# Design review: a nanobody against DinB

The nanobody covered a mixed surface of the bacterial damage-inducible protein DinB, where helices, loops and a short stretch of strand presented hydrophobic side chains alongside charged and polar ones. All structures and binding effects here were predicted by a model, and experiments might show otherwise.

Target sequence: MTTANVTTENFITPETLLKHWQGHRGLTRRVIEAFPEKDLFEYSIGGMRTFAQIAMEIVDLTGPGAKGLATGDWGSGNLPHLSGVGMPVTKASLLEIWDDTTEQLNNYLPQITDYQKEIKAFGMYPGTVLSSLLYFIDNEIHHRGQGYVYLRGLGIEPPAFWDRA

Starting nanobody: EVQLVESGGGLVQPGRSLTLSCAASGFTVIFIEMGWYRQAPGKQRELVAAIWLIFFYYADSVKGRFTISRDNAKNSIYLQMNSLRPEDTALYYCAALVESQERWYWGQGTQVTVSS

Backbone model:
């Protein structure tokens, strides 16, 4: 007797998830653009990191994270936010790195086939593919919020937080 | 309260080894970006080695001689320093980017002196 398979339908598709994250990345990109060049690399509040350093952590999490989610290979290369090696020194070069990471996401996210698969992100952080992906998105959103506070501290009005298209 | 306490420094002859320890409290080291920095007299503090998740970094001047490691049970990181040279003489600091506070914390440092 064949039992009916309970089809666990995805309530969100990989394509929709990719579009959702890319919308957030576009908004974060505009936050980077809104910083005056000197302040992007020098301004911080309360002993926190500069927004350039924060943006590079987002990059270093997103690129290796997307690869790991798609392939199981979390990498072993240089991470500029960890080492300082390869950190951009201009806004233009930071935005180029940001855009390269955007393309990595376009490449890797469509390769994910099983969002319920249990994994250890970066070999250490347990969760499902889906929960880990949501964490990476949440991390960017959180840190972008810090950028909003920085911009306000500089007297600059940030982009509308809801405007992600 | 976040604290980092270094130990294991000392006076050693060139070519010998030391192990530095950094005991952390107020956070759990397993997921935290941490590193060893050093500052020689009259010089800027420099990153020697760093650890984050499965990623490691070593300055070129120490690569192949120093090893950073993490012991989750003791909530500590270590720096194994082999084949020590006089130019490794410095005050060595443990540092952590504590994510709940969104900032770097530093220990008081432990002196390493390599002298013939």

Residues were numbered sequentially along each chain, without an antibody numbering scheme. Each mutant was made from, and compared with, the best sequence up to that point, called the working design.

## W52Y

With W52Y in CDR2, the nanobody was predicted to bind far more weakly. The tryptophan had rested against target L61, L79, H81 and L82, whereas the tyrosine mutant could not be placed reliably. A smaller ring with a polar hydroxyl probably covered this largely hydrophobic patch less well. W52 stayed.

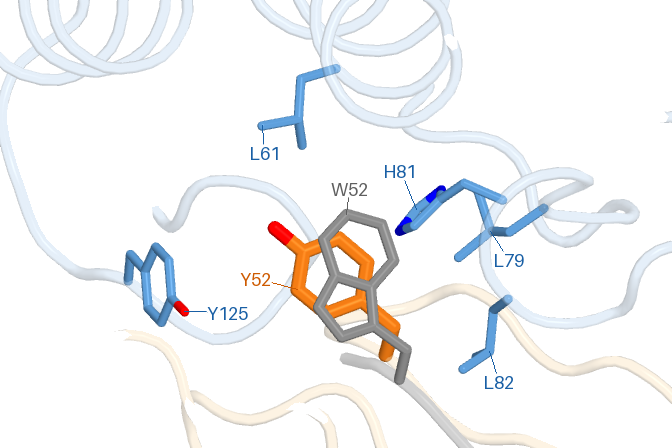
W52Y is shown with the old side chain in gray, the new one in orange, and target L61, L79, H81, L82 and Y125 in blue. Only one of the repeated predictions is pictured each time, with dashes for its possible hydrogen bonds; the text goes by what most predictions agree on, which may be fewer bonds.

## L97V

The CDR3 edit L97V was expected to hurt and was dropped. Leucine had lain against target R49, and with valine the model found no dependable binding arrangement. The shorter side chain may have been unable to reach the arginine.

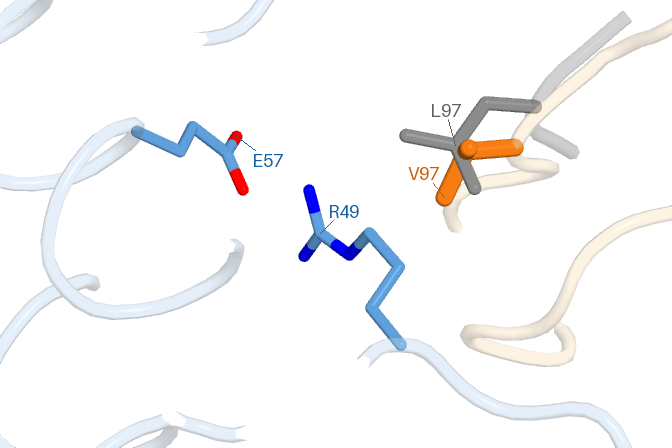
L97V is shown beside target R49 and E57.

## E33Q

E33Q in CDR1 left predicted binding about the same, so the working design kept glutamate. That residue hydrogen-bonded to target H81 and touched L82. Glutamine also touched L82 and bonded to the backbone of H81, suggesting that the negative charge contributed little here.

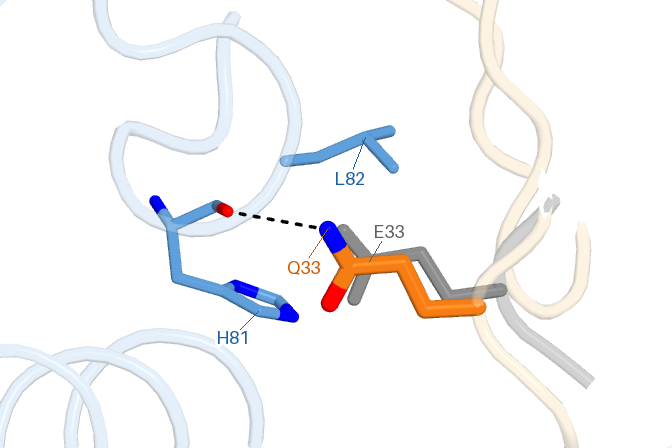
E33Q appears with target H81 and L82.

## E102M

The modelled interface deteriorated sharply with E102M in CDR3, and the edit was discarded. Glutamate had contacted target M48 and hydrogen-bonded to Q146, while the mutant had no trustworthy placement. Methionine offered similar reach without the carboxylate, so this site seemed to need more than nonpolar contact.

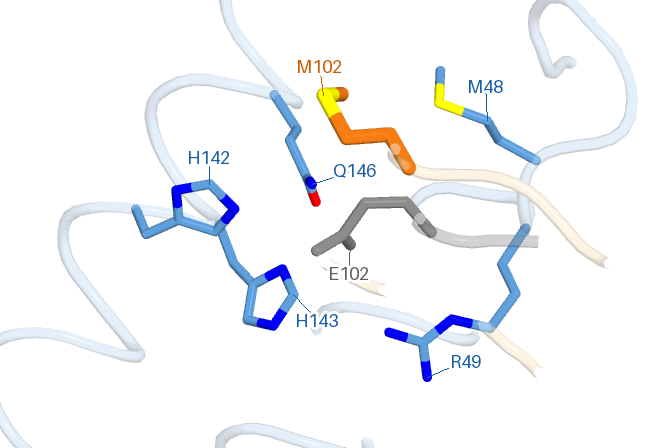
E102M is drawn among target M48, R49, H142, H143 and Q146.

## E102D

E102D was expected to enhance affinity and entered the working design. Aspartate preserved the contact with target M48 and the hydrogen bond to Q146, and added a salt bridge to R49 and a hydrogen bond to its backbone. The shorter side chain apparently positioned the same charge more favorably.

Elsewhere, binder L53, F55 and Y57 gained contacts with target Y125, P64 and N78, respectively, while binder F31 and R70 lost touch with target M124.

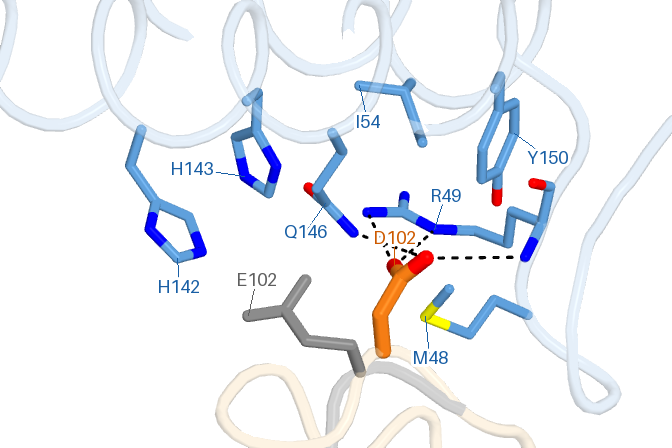
E102D is shown with nearby target residues, including M48, R49, Q146 and Y150.

## E33L

The E33L mutant was predicted to bind more tightly, and this CDR1 edit was carried forward alongside E102D. Leucine gave up the hydrogen bond to target H81 and settled against both H81 and L82, while binder W52 gained contact with target D60. Since glutamine had made little difference, the benefit probably came from hydrophobic packing more than from removing the charge.

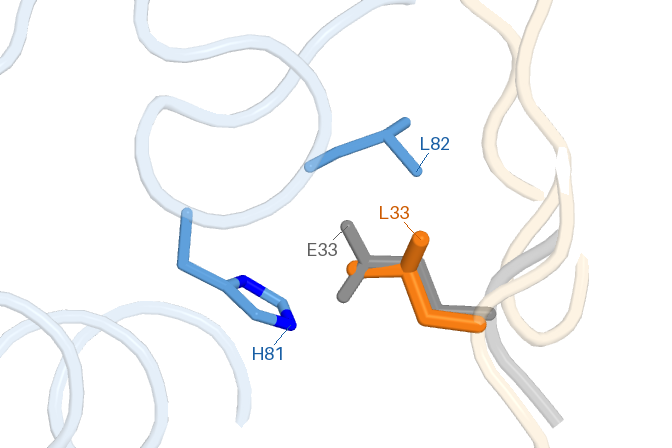
E33L is drawn next to target H81 and L82.

## F31G

The modelled interface improved with F31G in CDR1, which joined E33L/E102D in the working design. Phenylalanine had leaned on target Y125, whereas glycine only grazed M124 and Y125. Binder R103 gained contact with target M48, but binder L53 left target Y125, and target G77 lost both its contact with binder F55 and its backbone hydrogen bond to binder F56.

These contacts did not readily explain the gain. Relief of crowding or greater backbone freedom in the loop may have contributed.

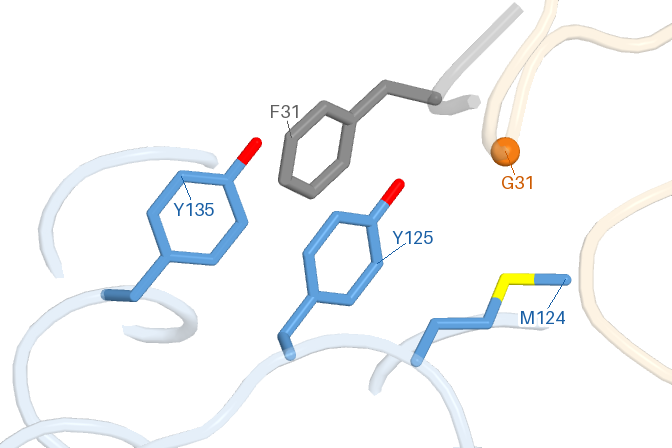
F31G appears beside target M124, Y125 and Y135.

## F55L

F55L in CDR2 was expected to reduce affinity greatly and was not kept. Phenylalanine had spanned target P64, G75, S76, L79 and F122, and leucine no longer reached P64 or G75. Among other shifts, binder W52 traded target D60 and L79 for L82 and F122. Hydrophobic character alone seemed insufficient without the broad, flat ring.

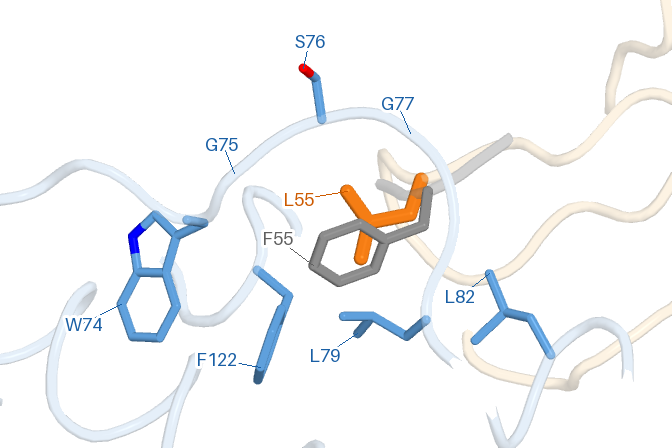
F55L is shown with target residues including G75, S76, L79 and F122.

## F55S

By the score, F55S was far inferior to the working design, which retained phenylalanine. The ring had bridged target P64, G75, S76, L79 and F122, but the serine mutant yielded no credible bound arrangement. A small polar side chain presumably left much of that surface uncovered.

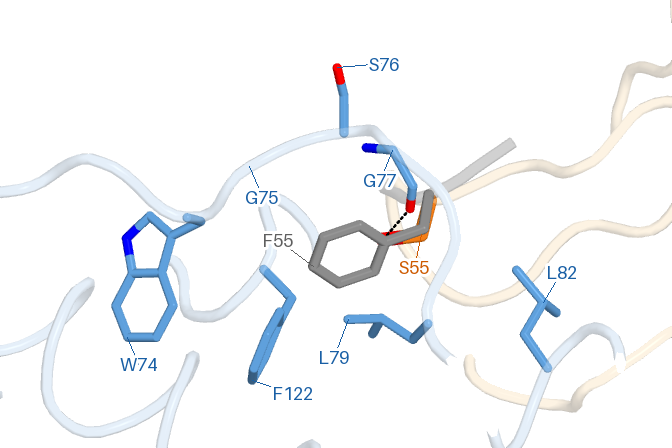
F55S is drawn among target W74, G75, S76, G77, L79, L82 and F122.

## F55W

Weaker binding was predicted for F55W, so F55 again stayed. Tryptophan preserved contact with target P64, S76, L79 and F122 and exchanged G75 for G77. Binder F56 regained its backbone hydrogen bond to target G77, and binder L53 reached target M124 and Y125.

The penalty was smaller than with leucine or serine. This suggested a site that favored an aromatic ring but fitted phenylalanine better than the bulkier indole.

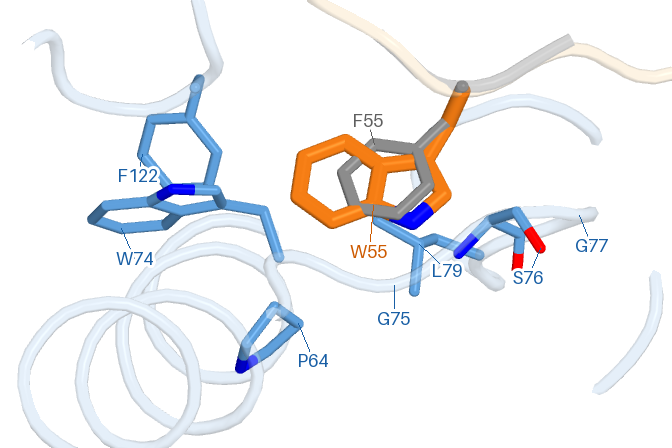
F55W appears with target residues including P64, S76, G77, L79 and F122.

## Y57E

Y57E in CDR2 was expected to hurt substantially and was set aside. Tyrosine had lain across target N78, L82, S83 and V85. The new glutamate touched target N78, L79 and V85, leaving L82 and S83. Binder L33, A50 and R103 also lost their respective contacts with target H81, L82 and M48, although binder W52 and L53 gained others. A charged group was probably a poor substitute for a ring on this partly hydrophobic stretch.

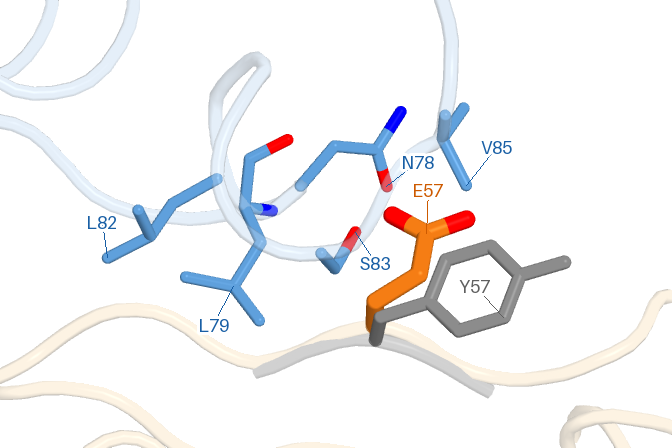
Binder edit Y57E is shown against target N78, L79, L82, S83 and V85.

## L53P

The CDR2 mutant L53P was predicted to bind much more weakly, and leucine was retained. It had contacted target F122, while the proline mutant's position on the target was uncertain. Proline restricts the backbone and lacks an amide hydrogen, so it may have distorted the loop that also carried binder W52 and F55.

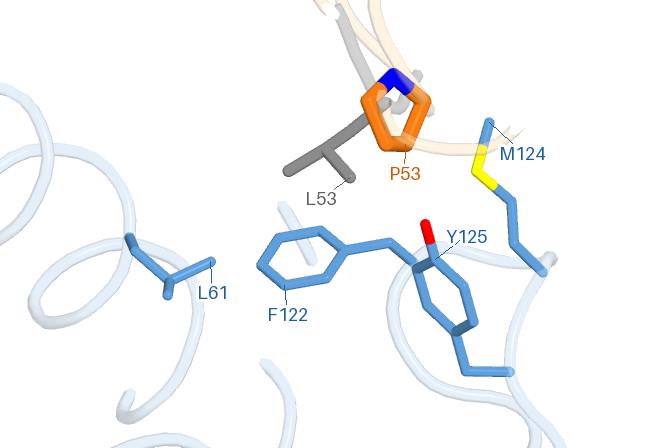
L53P is overlaid on the earlier design's pose, with target L61, F122, M124 and Y125.

## D102N

With D102N in CDR3, the modelled interface deteriorated severely, so aspartate remained. Asparagine still touched target M48 and R49 and hydrogen-bonded to R49, but lost the salt bridge and the bonds to the R49 backbone and Q146. Binder R103 also parted from target M48.

Because the two side chains are nearly the same size, the result pointed to the carboxylate, whose interactions apparently outweighed any repulsion from nearby target E57.

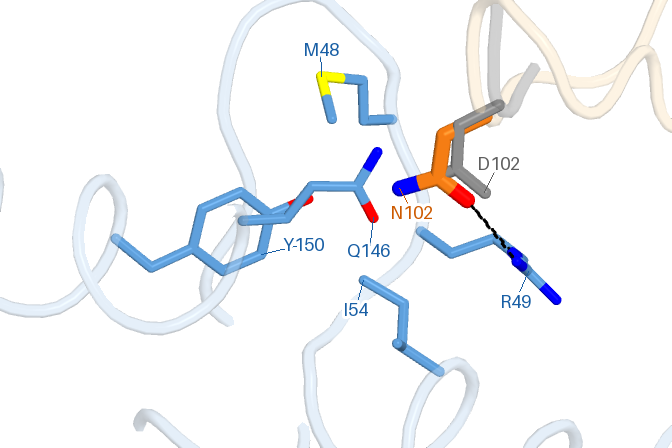
D102N is drawn with target M48, R49, I54, Q146 and Y150.

## R103Y

R103Y in CDR3 was inferior by the score and was not adopted. Arginine had rested on target M48, whereas tyrosine met G47. Binder A50 and Y57 lost contact with target L82, though there were gains elsewhere, including a hydrogen bond from the binder G31 backbone to target Y125. The flexible arginine chain may have fitted against methionine better than a rigid ring did.

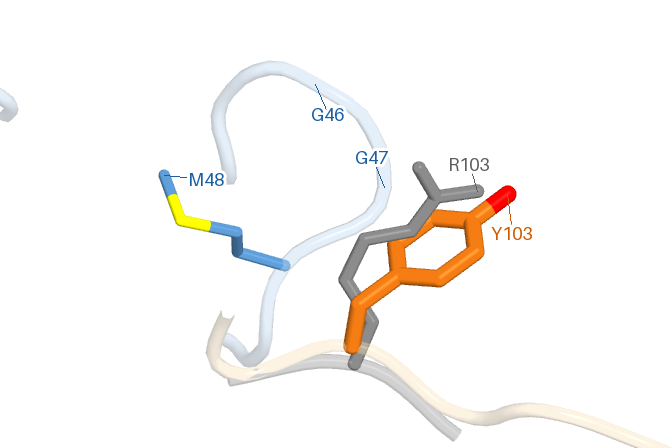
R103Y is shown near target G46, G47 and M48.

## G31N

The CDR1 edit G31N was expected to reduce affinity, and glycine stayed. Asparagine sat against target Y125, which glycine had only brushed, and binder W52, L53 and F55 gained contacts with target L82, Y125 and G77, respectively. The added contacts did not account for the decline. With phenylalanine and asparagine both ranked below glycine, the loop possibly benefited from having no side chain here.

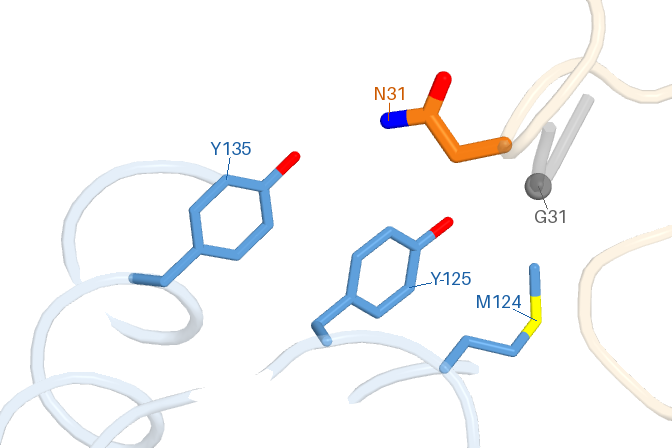
G31N appears with target M124, Y125 and Y135.

## F31G/E33L/E102D

The best design overall carried F31G/E33L/E102D. It was far superior to the starting nanobody by the score, and its interface was predicted with confidence.

Final sequence: EVQLVESGGGLVQPGRSLTLSCAASGFTVIGILMGWYRQAPGKQRELVAAIWLIFFYYADSVKGRFTISRDNAKNSIYLQMNSLRPEDTALYYCAALVESQDRWYWGQGTQVTVSS

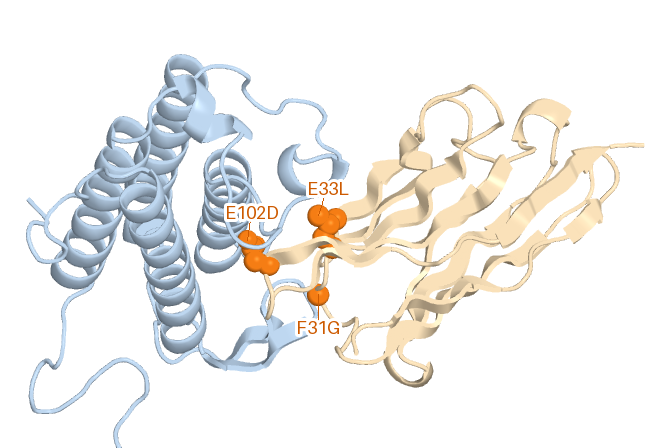
The whole final complex is shown with the target in pale blue, the binder in pale orange, and side chains that differ from the start as orange spheres.

## What DinB wanted from a binder

The predictions favored an aromatic CDR2: binder W52 against target L61, L79 and H81, binder F55 across target P64, L79 and F122, and binder Y57 along target N78, L82, S83 and V85. Binder L53 added hydrophobic contact with target F122. In CDR1, they preferred leucine at position 33, against target H81 and L82, and glycine at 31.

In CDR3, they favored a short acidic side chain at 102 to engage target R49 and Q146, supported by binder L97 on target R49 and binder R103 on target M48.

The edits most worth avoiding, by these predictions, were smaller side chains at binder 52 or 55, glutamate at 57, proline at 53 and loss of the negative charge at 102. More bulk at binder 55 or 31 was also disfavored, even where it brought new contacts.